Designing a nanobody against a cyanobacterial Cpx-associated protein

The nanobody covers a largely helical surface, and an adjoining loop, on the P pilus assembly/Cpx signaling pathway periplasmic inhibitor/zinc-resistance associated protein of Cyanophyceae. Every structure and binding outcome here is computed rather than measured.

Target: MNKLFSALVLSGFVWMGSASLALSQSAPPPDLSLIGAEDANKLGLTPPQIKGIVQLQKQIHSNIEGILTPPQLQKFQASLSQGATTRDALKSADLNIRQKVRVKNVMEGAIAELKTILTPAQFAEIQAKLQ

Starting nanobody: QVQLQESGGGLVQAGGSLRLSCAASGSTDDFISMGWYRQAPGKEREQVAGISGYGSTSYADSVKGRFTISRDNDTVYLQMNSLKPEDTAVYYCAARDYNGGGTSSGYNYWGQGTQVTVSS

A model of the two together, with the target as the first chain:
Amino acid sequence: MNKLFSALVLSGFVWMGSASLALSQSAPPPDLSLIGAEDANKLGLTPPQIKGIVQLQKQIHSNIEGILTPPQLQKFQASLSQGATTRDALKSADLNIRQKVRVKNVMEGAIAELKTILTPAQFAEIQAKLQ
Amino acid sequence: QVQLQESGGGLVQAGGSLRLSCAASGSTDDFISMGWYRQAPGKEREQVAGISGYGSTSYADSVKGRFTISRDNDTVYLQMNSLKPEDTAVYYCAARDYNGGGTSSGYNYWGQGTQVTVSS
Repeated sequence: MNKLFSALVLSGFVWMGSASLALSQSAPPPDLSLIGAEDANKLGLTPPQIKGIVQLQKQIHSNIEGILTPPQLQKFQASLSQGATTRDALKSADLNIRQKVRVKNVMEGAIAELKTILTPAQFAEIQAKLQ
Repeated sequence: QVQLQESGGGLVQAGGSLRLSCAASGSTDDFISMGWYRQAPGKEREQVAGISGYGSTSYADSVKGRFTISRDNDTVYLQMNSLKPEDTAVYYCAARDYNGGGTSSGYNYWGQGTQVTVSS
């Protein structure tokens, strides 16, 4: 559980619900794929790593969609039907501050899980892009 | 590996109807979204219709009210009614999954295309 709160102090965390960390919520929404296909190809991932990352990506989508209200989910899904990126689709849902904190927490947990799937060297190569 | 296969194209008189199908290996529930695109000679490829994982749909203005996208487990359909010569094109099925596709505006799986020709 603590992993959901540990990594992103300056990008606005908490966890702990620190109000100052929540203020960074004006940043653009995250990309729900976590890492892009091109970056993933550069890492030389093994088949088990690929399988683990795909499951993680599915879990991120499920968790994020569970945060959205029904009208927001409609906007998100309509945007996806038009071919928008998941970042732009999430932007179209116009999240409130509490939802942005929940999304940030989902992404922090996802990064922690990704770290258990990748080797330390692989994780280091992409760490700056996960912010 | 995901494979998409279109069927249902052909030659039809203006005012007629066609139903395109796109069979996916596995279930269409594995995709964030799917779409139908078309490309006429000398023109850029354009999205004709799209459908999200939860069933939300979108349509190009030129086909609204005439075309309907739908899906079931492993197949996505495009019902095309009141066809016009301007609808003549190669029609492509496209899809994207949770991997990578969310970081680009493009789809990462495409069928080979099926020709639709509408004679006046």

Each variant is made from the parent sequence, the best design so far. Residues belong to the nanobody unless marked as the target's.

1. S56->R replaces a CDR2 serine resting against target Q77. The predicted effect on binding, judged against the parent sequence, is a large reduction. No reliable complex emerges, perhaps because this site has little room for a long side chain.

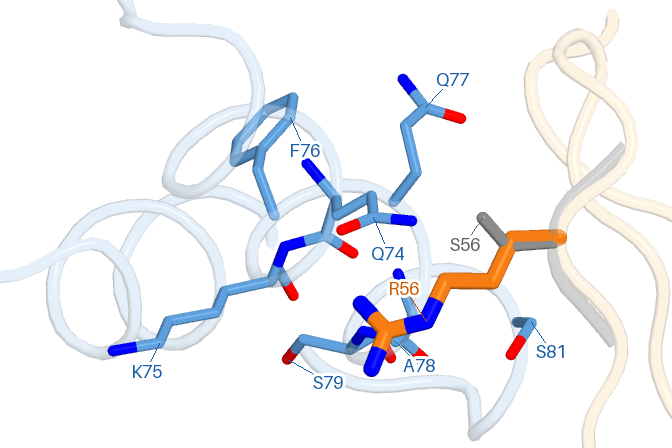
S56->R overlaid on the parent pose near target Q77, with the old side chain gray, the new orange and target residues blue. Dashes in these pictures mark polar contacts in a single prediction; the text follows the consensus of the predictions, so the two can differ.

2. G101->I changes a CDR3 glycine with no consistent target contact. This binder is predicted to stick better than the parent sequence, which it replaces. I101 forms a backbone hydrogen bond with target A37, although the links from D30 to target K58 and R96 to target A84 disappear. Isoleucine may steady the flexible loop.

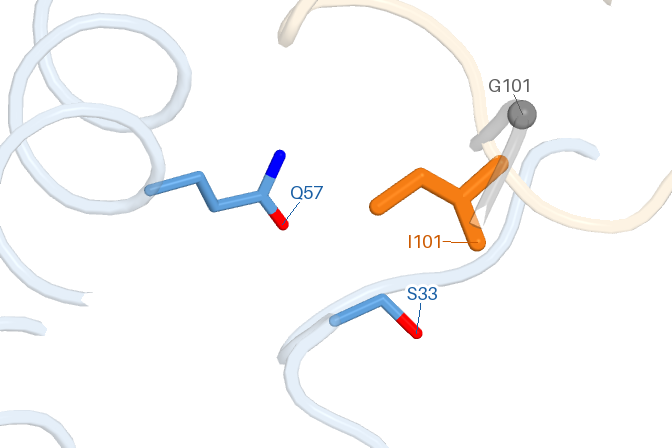
G101->I beside target S33 and Q57.

3. I32->W/I51->T/Y107->S alters all three CDRs. I32 lies against target H61 and L80, I51 grazes target S81, and Y107 covers target G83. For predicted binding, the combination is strongly detrimental. The complex becomes uncertain, and no single mutation can be blamed.

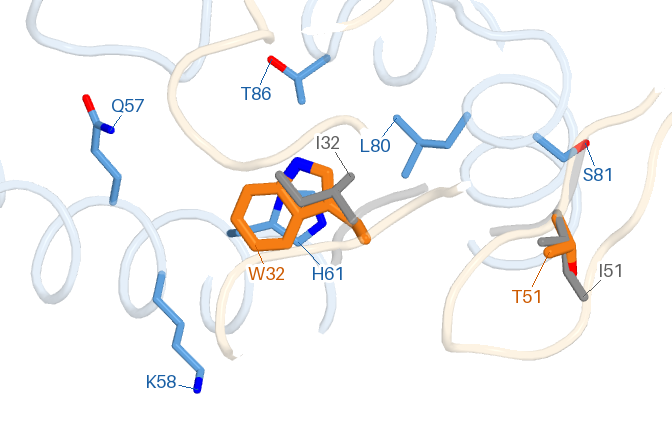
I32->W/I51->T overlaid on the parent pose near target H61, L80 and S81.

4. G53->Y adds a ring where CDR2 brushes target Q77. Introducing it sharply decreases predicted affinity. There are no dependable contacts to explain why.

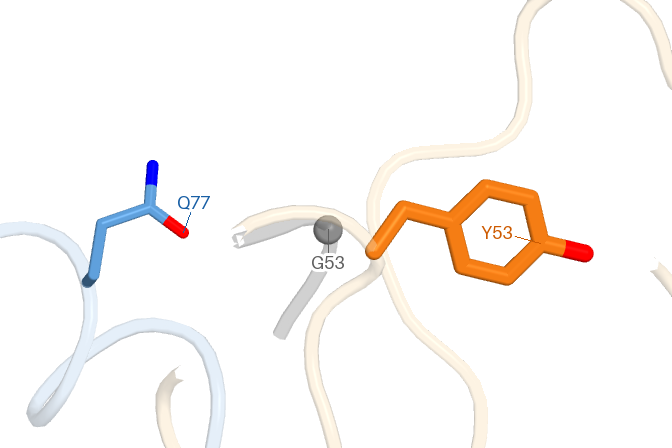
G53->Y overlaid on the parent pose near target Q77.

5. Y98->W enlarges a CDR3 aromatic lying against target K58 and H61. The variant's predicted affinity sinks far below that of the parent sequence. Its placement is unreliable, leaving the cause open.

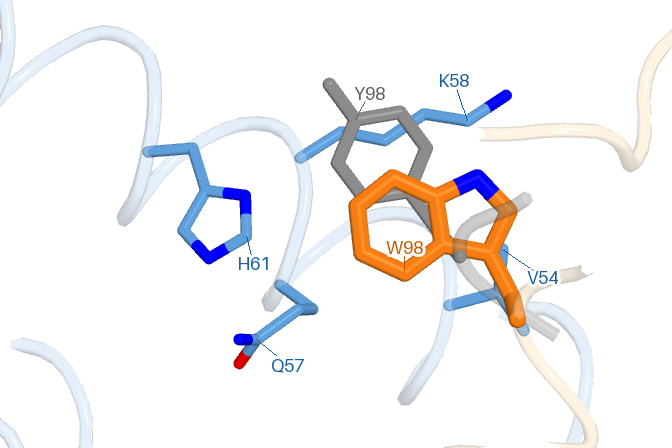
Y98->W beside target V54, Q57, K58 and H61.

6. G50->T/I51->H/S56->L changes two CDR2 residues that skim target S81, plus the serine against target Q77. The computed verdict is greatly reduced binding. No convincing complex forms, possibly because added bulk crowds CDR2.

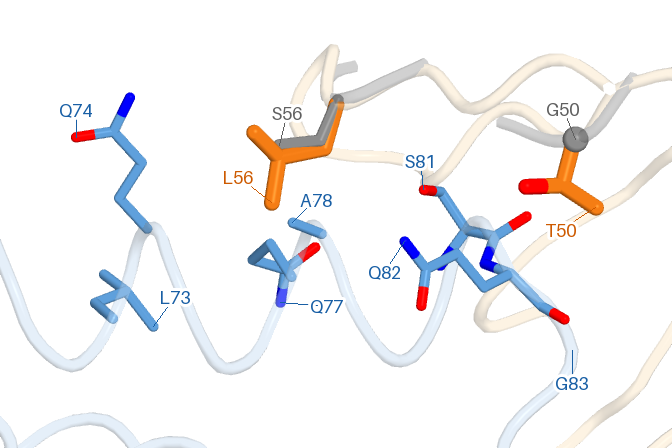
G50->T/S56->L overlaid on the parent pose near target Q77 and S81.

7. Y54->G/T57->V/N99->L removes a ring that contacts target E65, L73 and Q77, hydrogen-bonding to the first. T57 grazes target S81, and N99 meets target V54. The predicted effect is an improvement, and this becomes the parent sequence. G54 keeps its backbone bond to target Q77, while L99 nestles against target A37 and V54 and bonds to the former's backbone. R96 regains target A84. Leucine plausibly suits this nonpolar patch, though its contribution is not isolated.

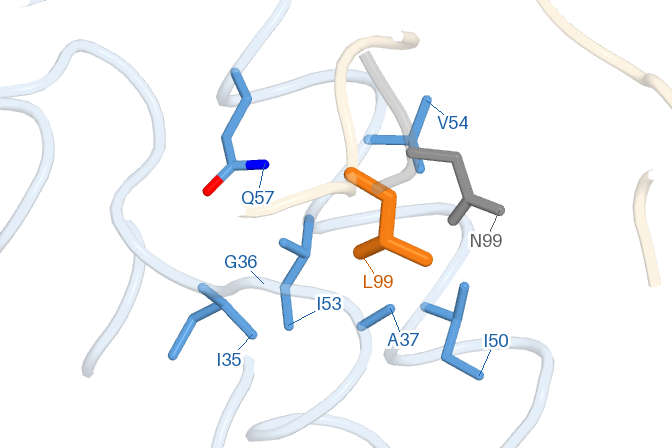
N99->L beside target A37 and V54.

8. G53->S/G54->Q/R96->K/L99->H changes two glycines beside target Q77, the arginine bonded to target A84, and the leucine against target A37 and V54. This binder is predicted to stick worse than the parent sequence. Q54 gains a hydrogen bond to target E65, but those to target A84 and A37 vanish, which may outweigh the gain.

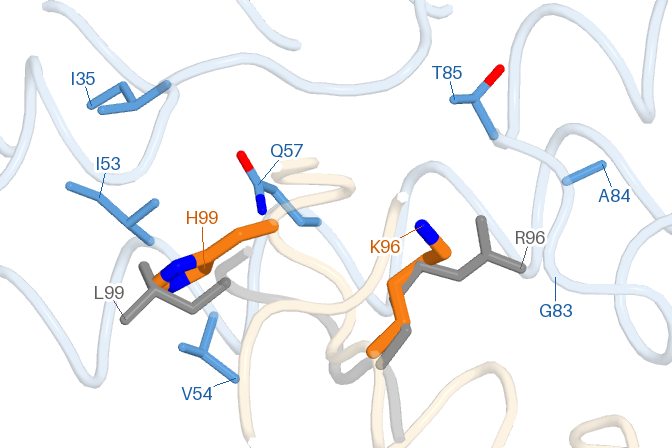
R96->K/L99->H beside target V54, G83 and A84.

9. I51->Y/S56->Y/L99->F/G106->Q enlarges four residues. S56 meets target Q77 and L99 target A37 and V54, while I51 and G106 skim target S81 and G83–T85 respectively. For modelled binding, the set is highly detrimental. No trustworthy complex results, and crowding at position 56 is one possible cause.

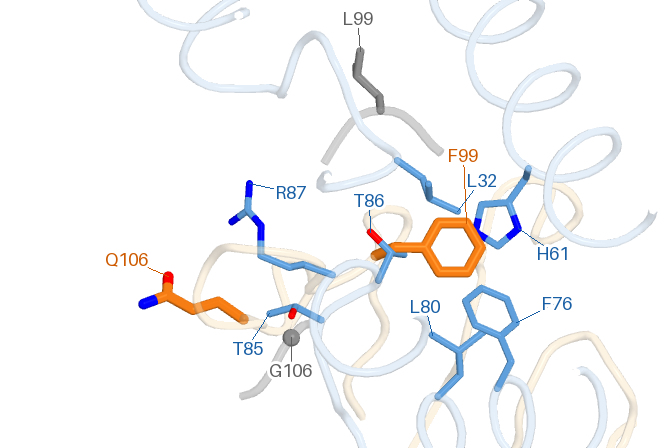
L99->F/G106->Q overlaid on the parent pose, with target L32, L80, T85 and T86.

10. D30->E/I32->V/Y98->G/Y107->D affects a light contact with target K58, the isoleucine against target H61 and L80, and rings covering target Q57, K58, H61 and G83. These mutations greatly decrease predicted affinity. The binding mode is unresolved, plausibly because so much packing surface is removed.

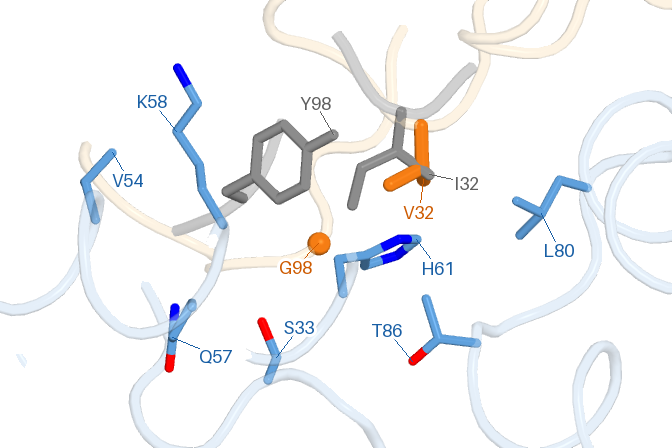
I32->V/Y98->G overlaid on the parent pose near target K58, H61 and L80.

11. T28->I/G53->Y/S58->N/Y98->W spans all three CDRs. T28 has no stable partner, G53 brushes target Q77, S58 hydrogen-bonds to target S81, and Y98 covers target Q57, K58 and H61. Predicted affinity rises above that of the parent sequence, and all four mutations are kept. I28 reaches target I50, N58 touches target S81 and Q82, and W98 extends to target V54. Y53 lies among target H61, F76 and L80 and hydrogen-bonds to target E65 and Q77. Both aromatic mutations fare badly alone in an earlier parent, so their value apparently depends on the surrounding sequence.

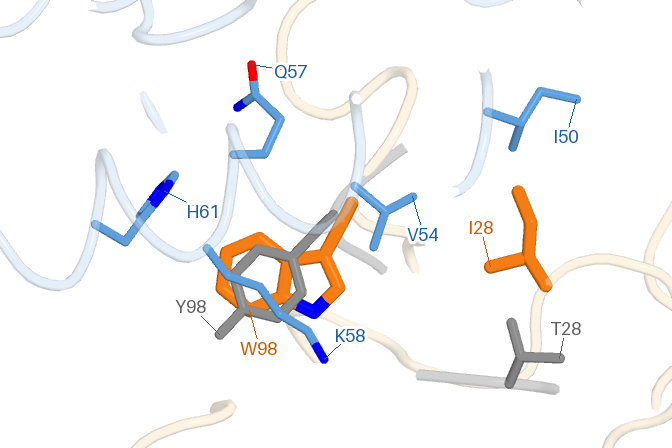
T28->I/Y98->W beside target I50, V54, K58 and H61.

12. I51->L/N58->H/L99->F/I101->L changes two CDR2 residues near target S81, the leucine now against target I53, and the isoleucine against target L32, S33 and T86. The predicted verdict is reduced binding. F99 reaches more nonpolar surface, but L101 makes only glancing contacts and T103 leaves target G36, suggesting a poorer overall CDR3 fit.

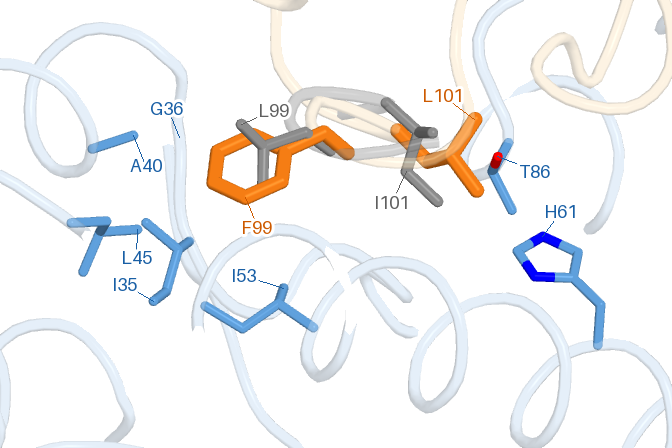
L99->F/I101->L beside target I35, A40, I53 and T86.

13. I32->R/Y53->P/G102->I/S105->G replaces two residues against target H61 and L80, and two that lightly touch the loop carrying target T85 and T86. The predicted effect is a large reduction in binding. No reliable arrangement is found; burying a charge and losing the tyrosine could both contribute.

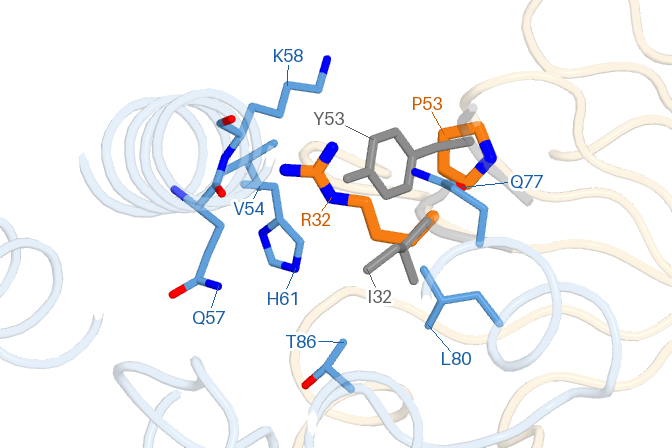
I32->R/Y53->P overlaid on the parent pose near target H61, Q77 and L80.

14. S56->G/V57->T/G100->N/Y107->F changes the serine against target Q77, the tyrosine over target G83, and two residues skimming target S81, I35 and A37. This binder is expected to stick better and becomes the parent sequence. F107 covers target Q82 and G83, while the other three touch only lightly. In CDR1, I28 reaches target K51 and D29 forms a salt bridge with it. The gain may partly reflect a shift in how the nanobody sits.

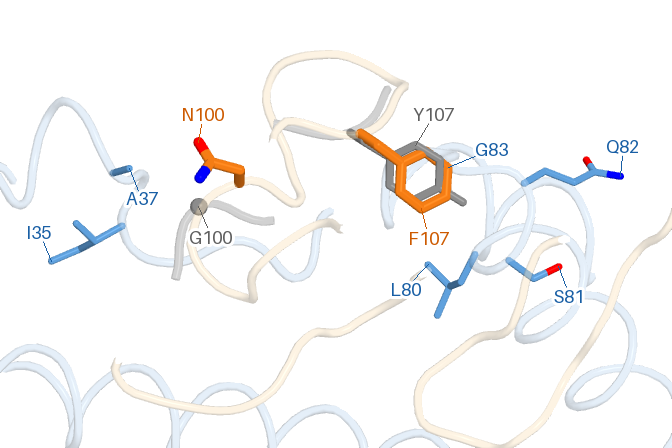
G100->N/Y107->F beside target A37, Q82 and G83.

15. S52->R replaces a CDR2 serine that hydrogen-bonds to target Q77 and fits against target L80 and S81. For predicted binding, it is severely detrimental. The complex cannot be placed with confidence, probably because arginine overfills a snug polar site.

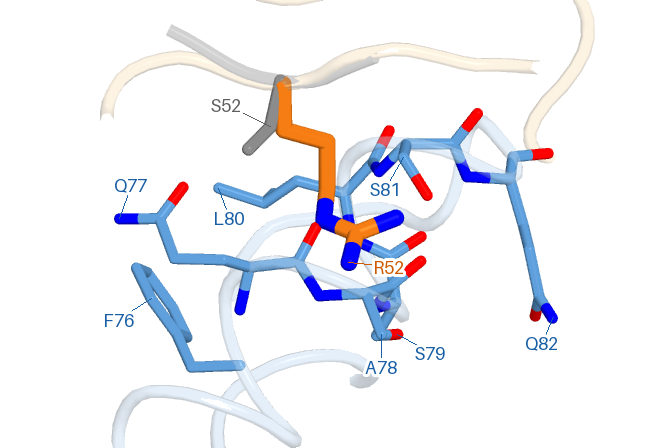
S52->R overlaid on the parent pose near target Q77, L80 and S81.

16. I32->F/S52->T/G54->S enlarges the residue against target H61 and L80 and two that hydrogen-bond to target Q77. Introducing them sharply decreases predicted affinity. Most local contacts persist, but T52 lacks the bond to the target Q77 backbone, and CDR1 loses target I50 and K51. Extra bulk may displace the nanobody.

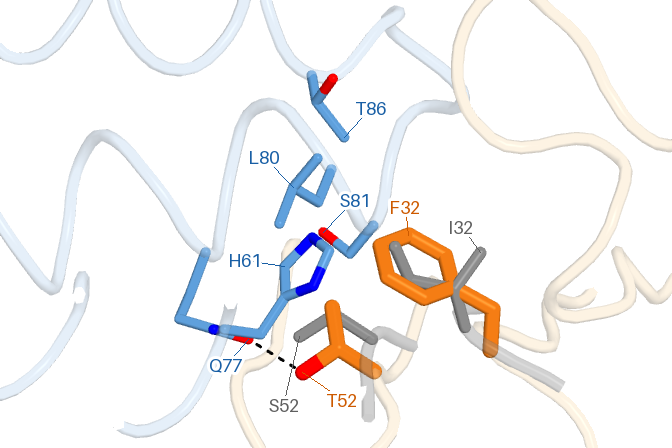
I32->F/S52->T beside target H61, Q77, L80 and S81.

The best design is variant 14, predicted to bind far better than the starting nanobody, with a confidently modelled interface.

Final sequence: QVQLQESGGGLVQAGGSLRLSCAASGSIDDFISMGWYRQAPGKEREQVAGISYGGGTNYADSVKGRFTISRDNDTVYLQMNSLKPEDTAVYYCAARDWLNIGTSSGFNYWGQGTQVTVSS

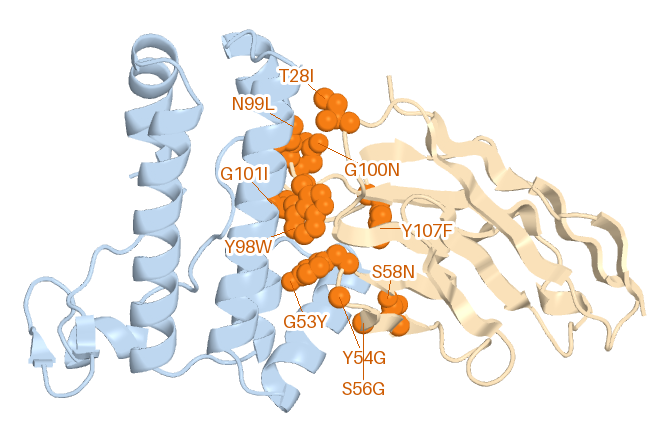
The final complex, target pale blue and nanobody pale orange, with side chains that differ from the start as orange spheres.

The predictions favor a compact CDR2 against target Q77–S81, with serine at 52 for hydrogen bonding and small residues at 54 and 56. I32, Y53 and W98 surround target H61, although the two aromatics succeed only together and alongside other mutations. In CDR1, nonpolar I28 meets target I50, while acidic D29 and D30 complement target K51 and K58. In CDR3, aliphatic L99 and I101 combine packing with backbone hydrogen bonds, R96 bonds to the backbone of target G83 and A84, and F107 lays a ring over target Q82 and G83.

The clearest things to avoid are arginine at 52 or 56. Other bulky residues at 56, rings at 99 and replacements for I32 or I51 also accompany weaker predicted binding, but that evidence comes only from combined mutations.